Researcher: The target is a molybdopterin dinucleotide-binding domain-containing protein from Corynebacterium, possibly just one domain: MGLLSRARQLLGLGHTPLVDFPDRFEPLDVDKLEVHTAKLSPDTEEKMVIVTTSAAALDRIAAGGAVQLRREGERDVTFVPVEREAVPVLDPKLGWIIPITPATAKELAELPKGPGEHELSALHLGLIVE

The starting binder is a nanobody, numbered sequentially along its chain: QVQLVESGGGLAQAGGSLRLSCAASGRTSSINVMAWFRQPPGKEREFVAAGTWSGGSTYYADSVKGRFTISRDNAKNTVYLQMNSLKPEDTAVYYCAAAVGFLSTDSEAYDYWGQGTQVTVSS

Predicted starting complex, target first:
Amino acid sequence: MGLLSRARQLLGLGHTPLVDFPDRFEPLDVDKLEVHTAKLSPDTEEKMVIVTTSAAALDRIAAGGAVQLRREGERDVTFVPVEREAVPVLDPKLGWIIPITPATAKELAELPKGPGEHELSALHLGLIVE
Amino acid sequence: QVQLVESGGGLAQAGGSLRLSCAASGRTSSINVMAWFRQPPGKEREFVAAGTWSGGSTYYADSVKGRFTISRDNAKNTVYLQMNSLKPEDTAVYYCAAAVGFLSTDSEAYDYWGQGTQVTVSS
Repeated sequence: MGLLSRARQLLGLGHTPLVDFPDRFEPLDVDKLEVHTAKLSPDTEEKMVIVTTSAAALDRIAAGGAVQLRREGERDVTFVPVEREAVPVLDPKLGWIIPITPATAKELAELPKGPGEHELSALHLGLIVE
Repeated sequence: QVQLVESGGGLAQAGGSLRLSCAASGRTSSINVMAWFRQPPGKEREFVAAGTWSGGSTYYADSVKGRFTISRDNAKNTVYLQMNSLKPEDTAVYYCAAAVGFLSTDSEAYDYWGQGTQVTVSS
């Protein structure tokens, strides 16, 4: 639980985000940022949240801290370190919130460099590097 | 291929409590998000609460936070909405919804819906 979230809890002030949001994160402006959802196959209702971004962003996310990707005209995408698996969340004010466990961060760090499409073992998450 | 059935609605007095249930059946193994929405008379359907099937996270609309609690019983494939400190403004048809993949306050993100249960809170 971040200090800002605890302070808001104690004071009862302002809008509470849908999830605990980190009080510190690294903002990163990127030239490639899209999020879309897709079914895993025509035979399932299971959906993945697929983030398209640059290889530089991947390296920063894989380092294991909280990172907020920003692109003009797009919703922000914030990768948040968590201890337990959780689903992505689309928050009406904060945009996409993508939980990243240490296992997912390690998986990201081991991906091939350069362009590619990756289905991660993390809960319902895909990554396209362009 | 998933059916959701709500129950537990009815009449309550202001300040009272009700507990709604949403039983899921069919191919429920892929569902990982359950939510409650409500439609007050003459208004659009609005988000109330959501949680993950694994129990990792719960989320609430500002208007119900501190008063309503979402919970689940995985053994029964059932999600509950405990509604305390009820207000006349809570009068609505309450719908259970389910999704696979991500949690959202947008009703269009949800693939499966129940038929709804009426909750009426009198002054």

Where does it sit?

Modeller: Across target loops and strands, mainly through its CDR3 loop. Binder Phe102 lies against target Thr37, Val49, Pro88 and Trp96, while binder Leu103 makes backbone hydrogen bonds with target Pro88 and Leu90. Binder Val100, Asp111 and Tyr112 face the target's charged Glu45, Glu46 and Lys47. All structures and binding effects here are computed, not measured.

Researcher: With that design as the baseline, what does Leu103→Arg + Tyr112→Gly do?

Modeller: Predicted binding is greatly reduced. The leucine rests on target Val89 and the tyrosine on target Glu45. The variant has no reliable pose, so neither swap can be singled out.

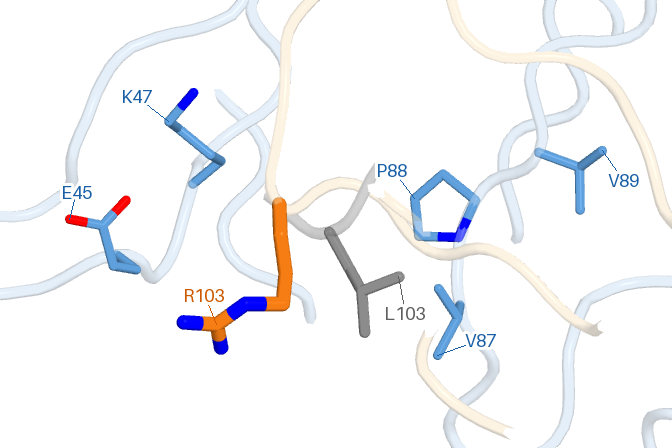
Leu103→Arg near target Val87, Pro88 and Val89, with the old side chain gray, the new one orange and target residues blue. Only one of the repeated predictions is pictured each time, with dashes for its possible hydrogen bonds; the discussion ignores those that don't recur across predictions.

Researcher: And Asp111→Phe alone?

Modeller: It is predicted to be very damaging. Aspartate forms a salt bridge with target Lys47, which phenylalanine cannot do. That loss is a plausible cause, though the new placement is uncertain.

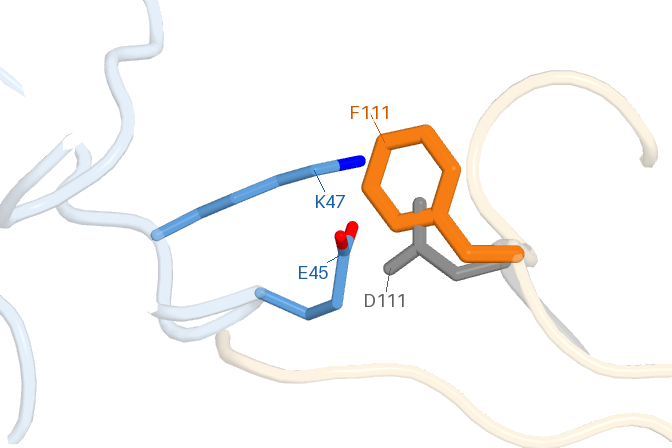
Asp111→Phe laid onto the earlier pose, beside target Glu45 and Lys47.

Researcher: What about Thr105→Val + Asp111→Asn + Tyr112→His?

Modeller: Predicted affinity decreases. The original residues meet target Pro92, Lys47 and Glu45, respectively. Asparagine lacks the charge for the salt bridge, which may matter, but the new contacts cannot be trusted. The start remains the baseline.

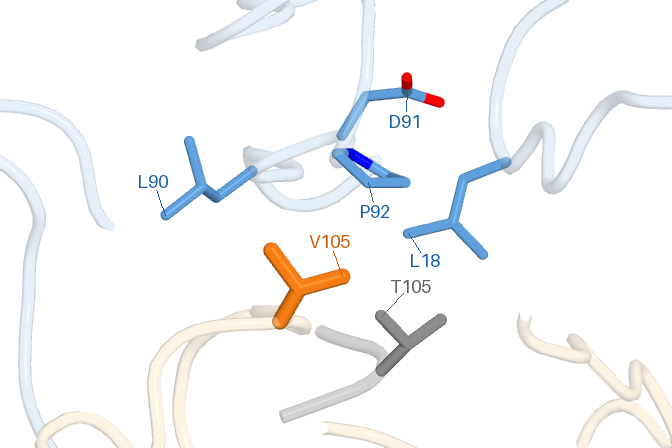
Thr105→Val near target Leu90, Asp91 and Pro92.

Researcher: How does Gly101→Tyr + Leu103→Ile + Asp106→Glu fare?

Modeller: Predicted binding is greatly improved, and this becomes the baseline. Where glycine only grazes the surface, tyrosine lies against target Met48 and His124. Isoleucine keeps the backbone bonds and touches target Val87 as well as Val89. Glutamate, one carbon longer than the unengaged aspartate, forms a salt bridge with target Arg75 and contacts Leu90. The pose shifts, and binder Phe102 and Thr105 gain contacts too. Any of the three swaps may contribute.

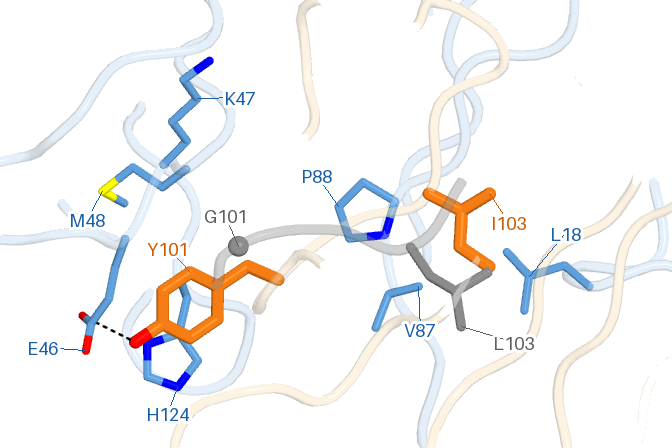
Leu103→Ile and Gly101→Tyr with target Met48, Val87, Pro88 and His124.

Researcher: What follows from Ala109→Pro + Tyr112→Met?

Modeller: This step is predicted to impair binding severely. Alanine skims target Lys47 and tyrosine leans on target Glu45. Proline might distort the loop, but there is no dependable pose to show it.

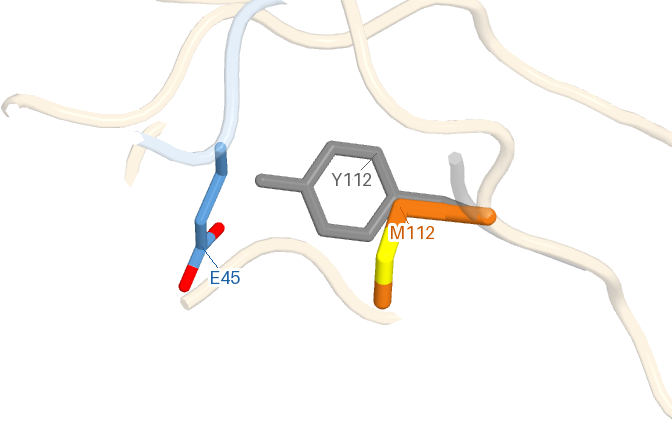
Tyr112→Met laid onto the earlier pose, beside target Glu45.

Researcher: And Val100→Thr?

Modeller: Predicted affinity increases, so threonine joins the baseline. Both side chains sit against target Glu46, and that contact does not explain the gain. A hydroxyl may suit the charged surroundings better than a methyl.

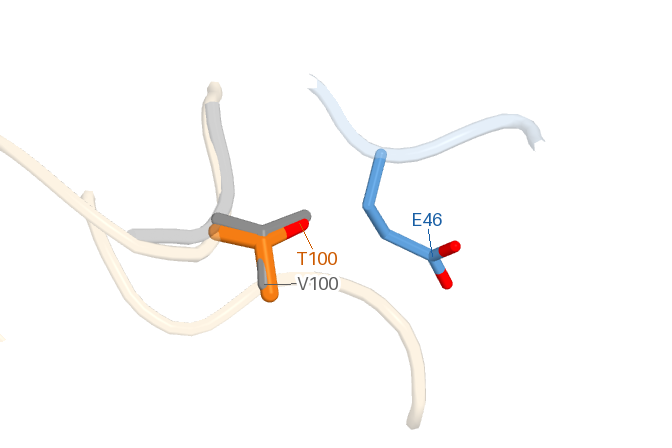
Val100→Thr beside target Glu46.

Researcher: What about Thr100→Val + Tyr101→Leu + Ile103→Leu?

Modeller: The combination is predicted to be strongly deleterious. Valine now hardly reaches target Glu46. Binder Leu101 keeps target Met48 but exchanges Glu46 and His124 for Thr37, Lys47 and Val49, while binder Leu103 trades target Val87 for Leu18. Binder Arg27 also loses the salt bridge it makes with target Glu45 in the baseline. The new packing apparently cannot compensate.

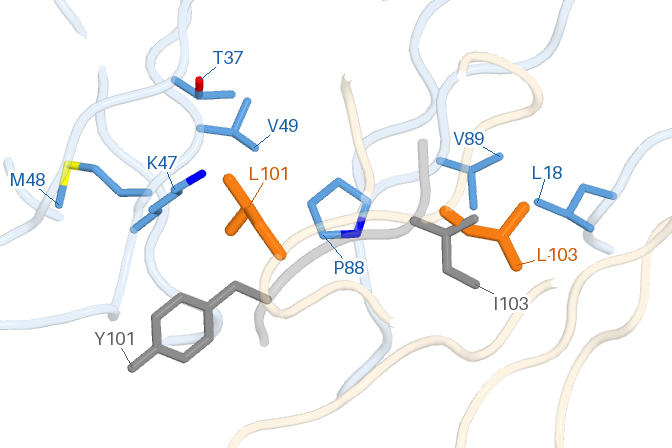
Tyr101→Leu and Ile103→Leu with target Leu18, Thr37, Met48, Val49 and Val89.

Researcher: How about Thr58→Val + Ser104→Arg?

Modeller: Predicted binding is sharply reduced. The original residues only brush target Leu18 and Leu90, respectively, and the variant cannot be placed confidently. The contacts leave this unexplained, though arginine's bulk could interfere.

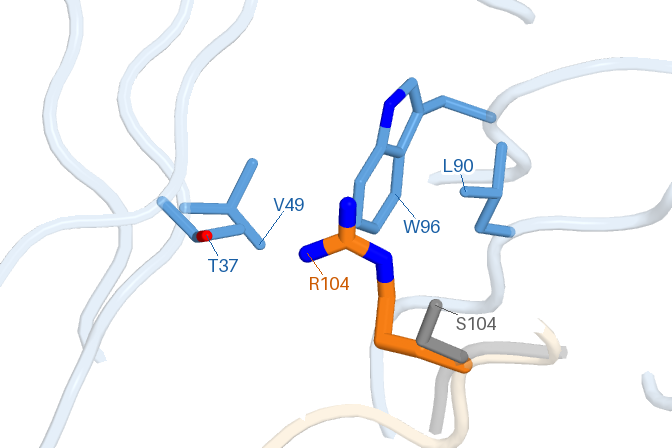
Ser104→Arg laid onto the earlier pose, near target Thr37, Val49, Leu90 and Trp96.

Researcher: What does Tyr59→Phe + Tyr101→His + Asp111→Glu do?

Modeller: It is predicted to impair binding. In CDR2, phenylalanine keeps target Leu18 but loses tyrosine's hydrogen bond to target Asp91. Histidine hydrogen-bonds to target Glu46 but leaves Met48. Glutamate bonds to the backbone of target Lys47 instead of forming the salt bridge, so conserving a charge need not conserve its interaction.

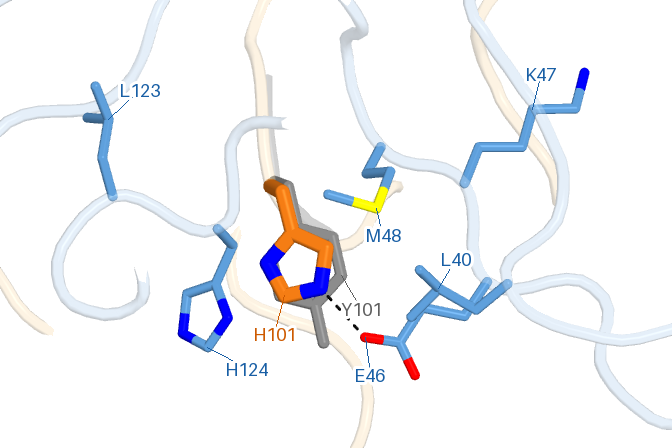
Tyr101→His among target Glu46, Met48 and His124.

Researcher: And Thr105→Asn + Tyr112→His?

Modeller: Predicted affinity decreases. Asparagine keeps the backbone pairing with target Leu90 but loses threonine's side-chain hydrogen bond there. Histidine settles against target Glu45, which loses its bridge to binder Arg27 and lies near the like-charged binder Asp111. Either disturbance could be responsible.

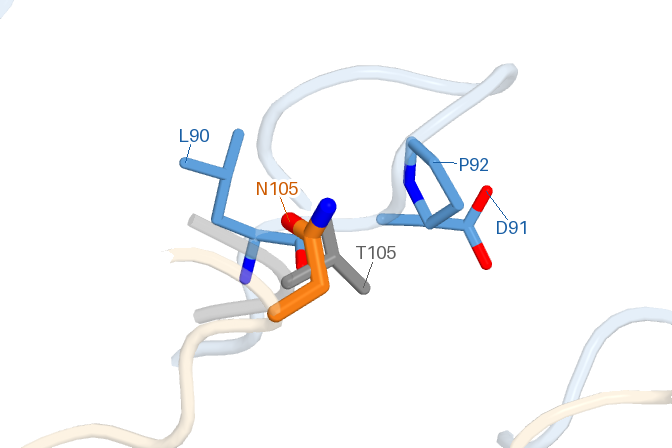
Thr105→Asn near target Leu90, Asp91 and Pro92.

Researcher: What about Ile103→Val + Thr105→Ile?

Modeller: The pair is predicted to be advantageous and enters the baseline. Valine gives up target Val87 but keeps Val89 and the backbone bonds. Isoleucine replaces threonine's hydrogen bonds to target Leu90 with packing, and still touches Pro92, suggesting that nonpolar bulk suits this patch. Elsewhere, binder Asp62 and Tyr112 gain hydrogen bonds to target His15 and Glu46, respectively. The credit cannot be divided between the swaps.

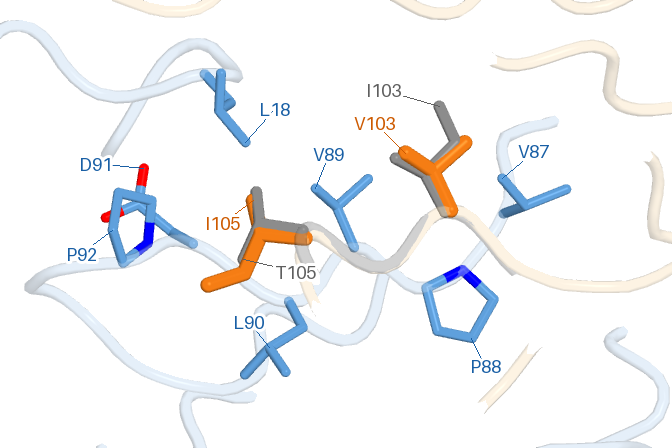
Ile103→Val and Thr105→Ile along target Val87, Val89, Leu90 and Pro92.

Researcher: How does Tyr59→Arg + Ile105→Val fare?

Modeller: Predicted affinity decreases steeply. Tyrosine covers target Leu18, Val19 and Val89, whereas arginine forms a salt bridge with target Asp91. The smaller valine keeps target Pro92 but loses Leu90, and the pose shifts. The lost hydrophobic packing may outweigh the new charge pair.

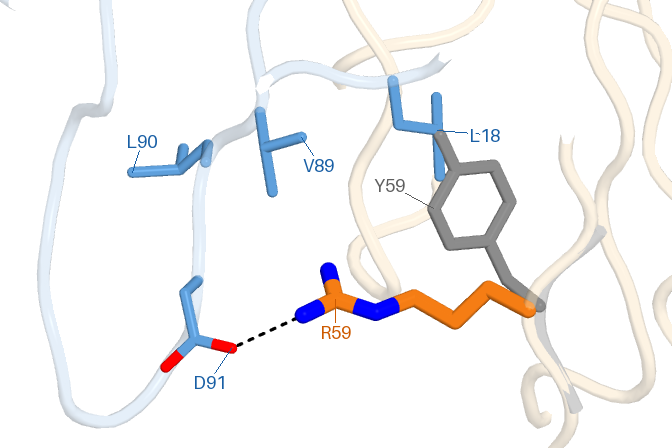
Tyr59→Arg with the old binder laid onto the new pose, near target Leu18, Val89 and Asp91.

Researcher: And Glu106→Asp + Asp111→Tyr?

Modeller: This step is predicted to be highly damaging. Binder Asp106 retains target Arg75 and Leu90, but the tyrosine abandons target Lys47 for Glu45. The pose moves, and binder Arg27 and Ser30 lose contacts with target Glu45 and Glu46. Given Asp111→Phe, the missing bridge to target Lys47 is a likely contributor.

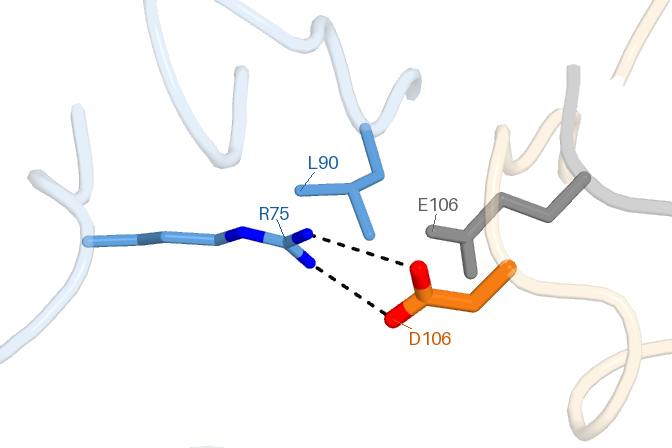
Glu106→Asp beside target Arg75 and Leu90.

Researcher: What does Tyr59→Lys + Tyr101→Phe do?

Modeller: Predicted binding is greatly reduced. One swap removes the ring lying on target Leu18, Val19 and Val89, and the other takes the hydroxyl from the ring beside target Glu46, Met48 and His124. No reliable pose emerges, and their effects cannot be separated.

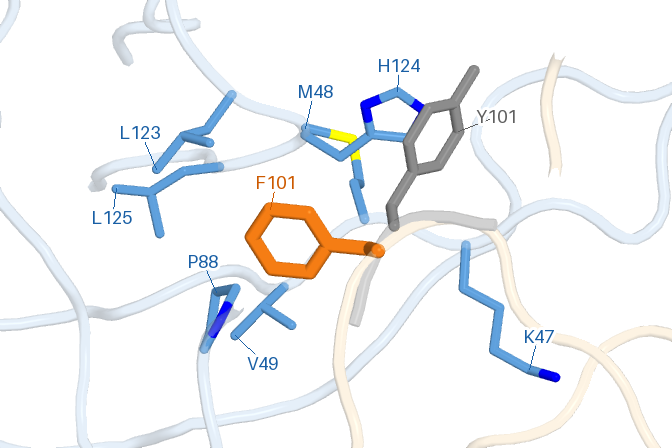
Tyr101→Phe near target Lys47, Met48 and His124.

Researcher: How about Tyr101→Gly + Ile105→Thr + Ala109→Glu?

Modeller: Together they are predicted to be strongly deleterious. Glycine forfeits the ring's packing, threonine returns to backbone bonding with target Leu90, and glutamate loses alanine's contact with target Thr37. Binder Phe102 also leaves target Met48. Thinner side-chain packing is a reasonable explanation.

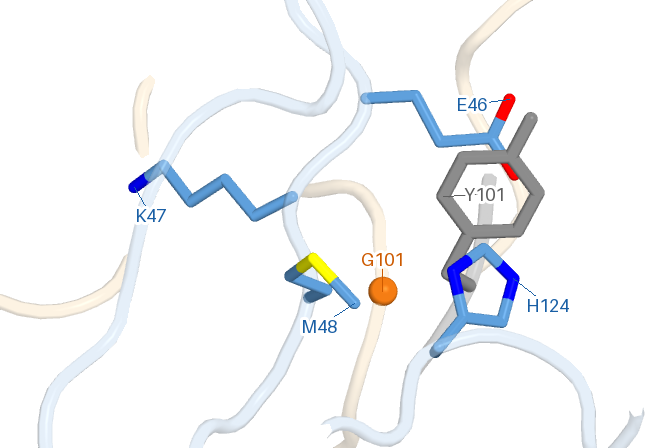
Tyr101→Gly with target Glu46, Lys47, Met48 and His124.

Researcher: And Tyr101→Trp?

Modeller: It is predicted to impair binding. Tryptophan keeps target His124 but loses Glu46 and Met48, and binder Tyr112 also parts from target Glu46. The larger ring seems to fit less well.

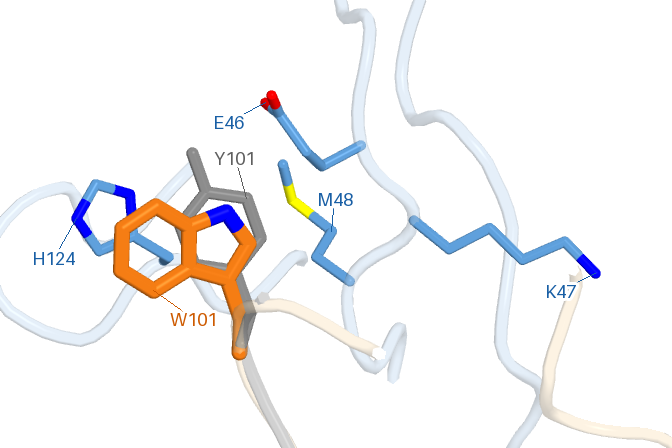
Tyr101→Trp with target Glu46, Lys47, Met48 and His124.

Researcher: Which design is best overall?

Modeller: The one carrying Val100→Thr + Gly101→Tyr + Leu103→Val + Thr105→Ile + Asp106→Glu. Its predicted binding is greatly improved over the start, and its interface is confidently modelled.

Its sequence is: QVQLVESGGGLAQAGGSLRLSCAASGRTSSINVMAWFRQPPGKEREFVAAGTWSGGSTYYADSVKGRFTISRDNAKNTVYLQMNSLKPEDTAVYYCAAATYFVSIESEAYDYWGQGTQVTVSS

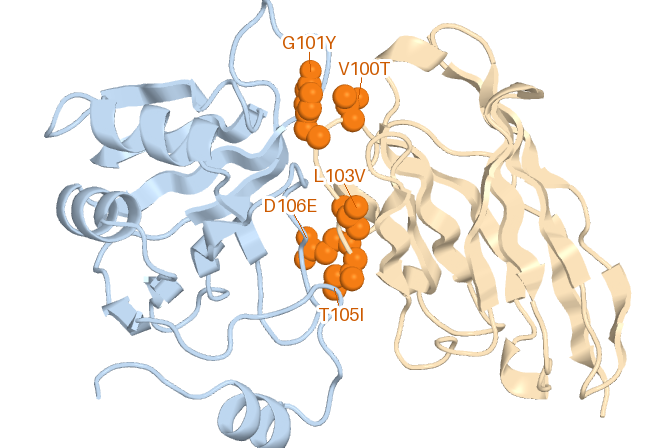
The whole final complex, with the target pale blue, the binder pale orange and side chains that differ from the start as orange spheres.

Researcher: What does this target want from a binder?

Modeller: The predictions favor a closely packed CDR3 with polar edges. At its centre, binder Tyr101 meets target Glu46, Met48 and His124, while binder Phe102, never varied, contacts a patch including target Val49 and Trp96. Branched nonpolar residues, valine or isoleucine at binder position 103 and isoleucine at 105, suit the target loop from Pro88 to Pro92, although that evidence comes from combined swaps. Binder Tyr59 extends the packing to target Leu18 and Val19.

At the edges, the predictions favor binder Thr100 and Tyr112 beside target Glu46, and salt bridges from binder Asp111 to target Lys47, binder Glu106 to target Arg75, and binder Arg27 to target Glu45 and Glu46.

They argue against replacing binder Asp111 or Tyr101, since every step that does so fares worse, including a single swap at each. More tentatively, they disfavor positive charges at binder positions 59, 103 and 104, proline or glutamate at 109, and replacing Tyr112.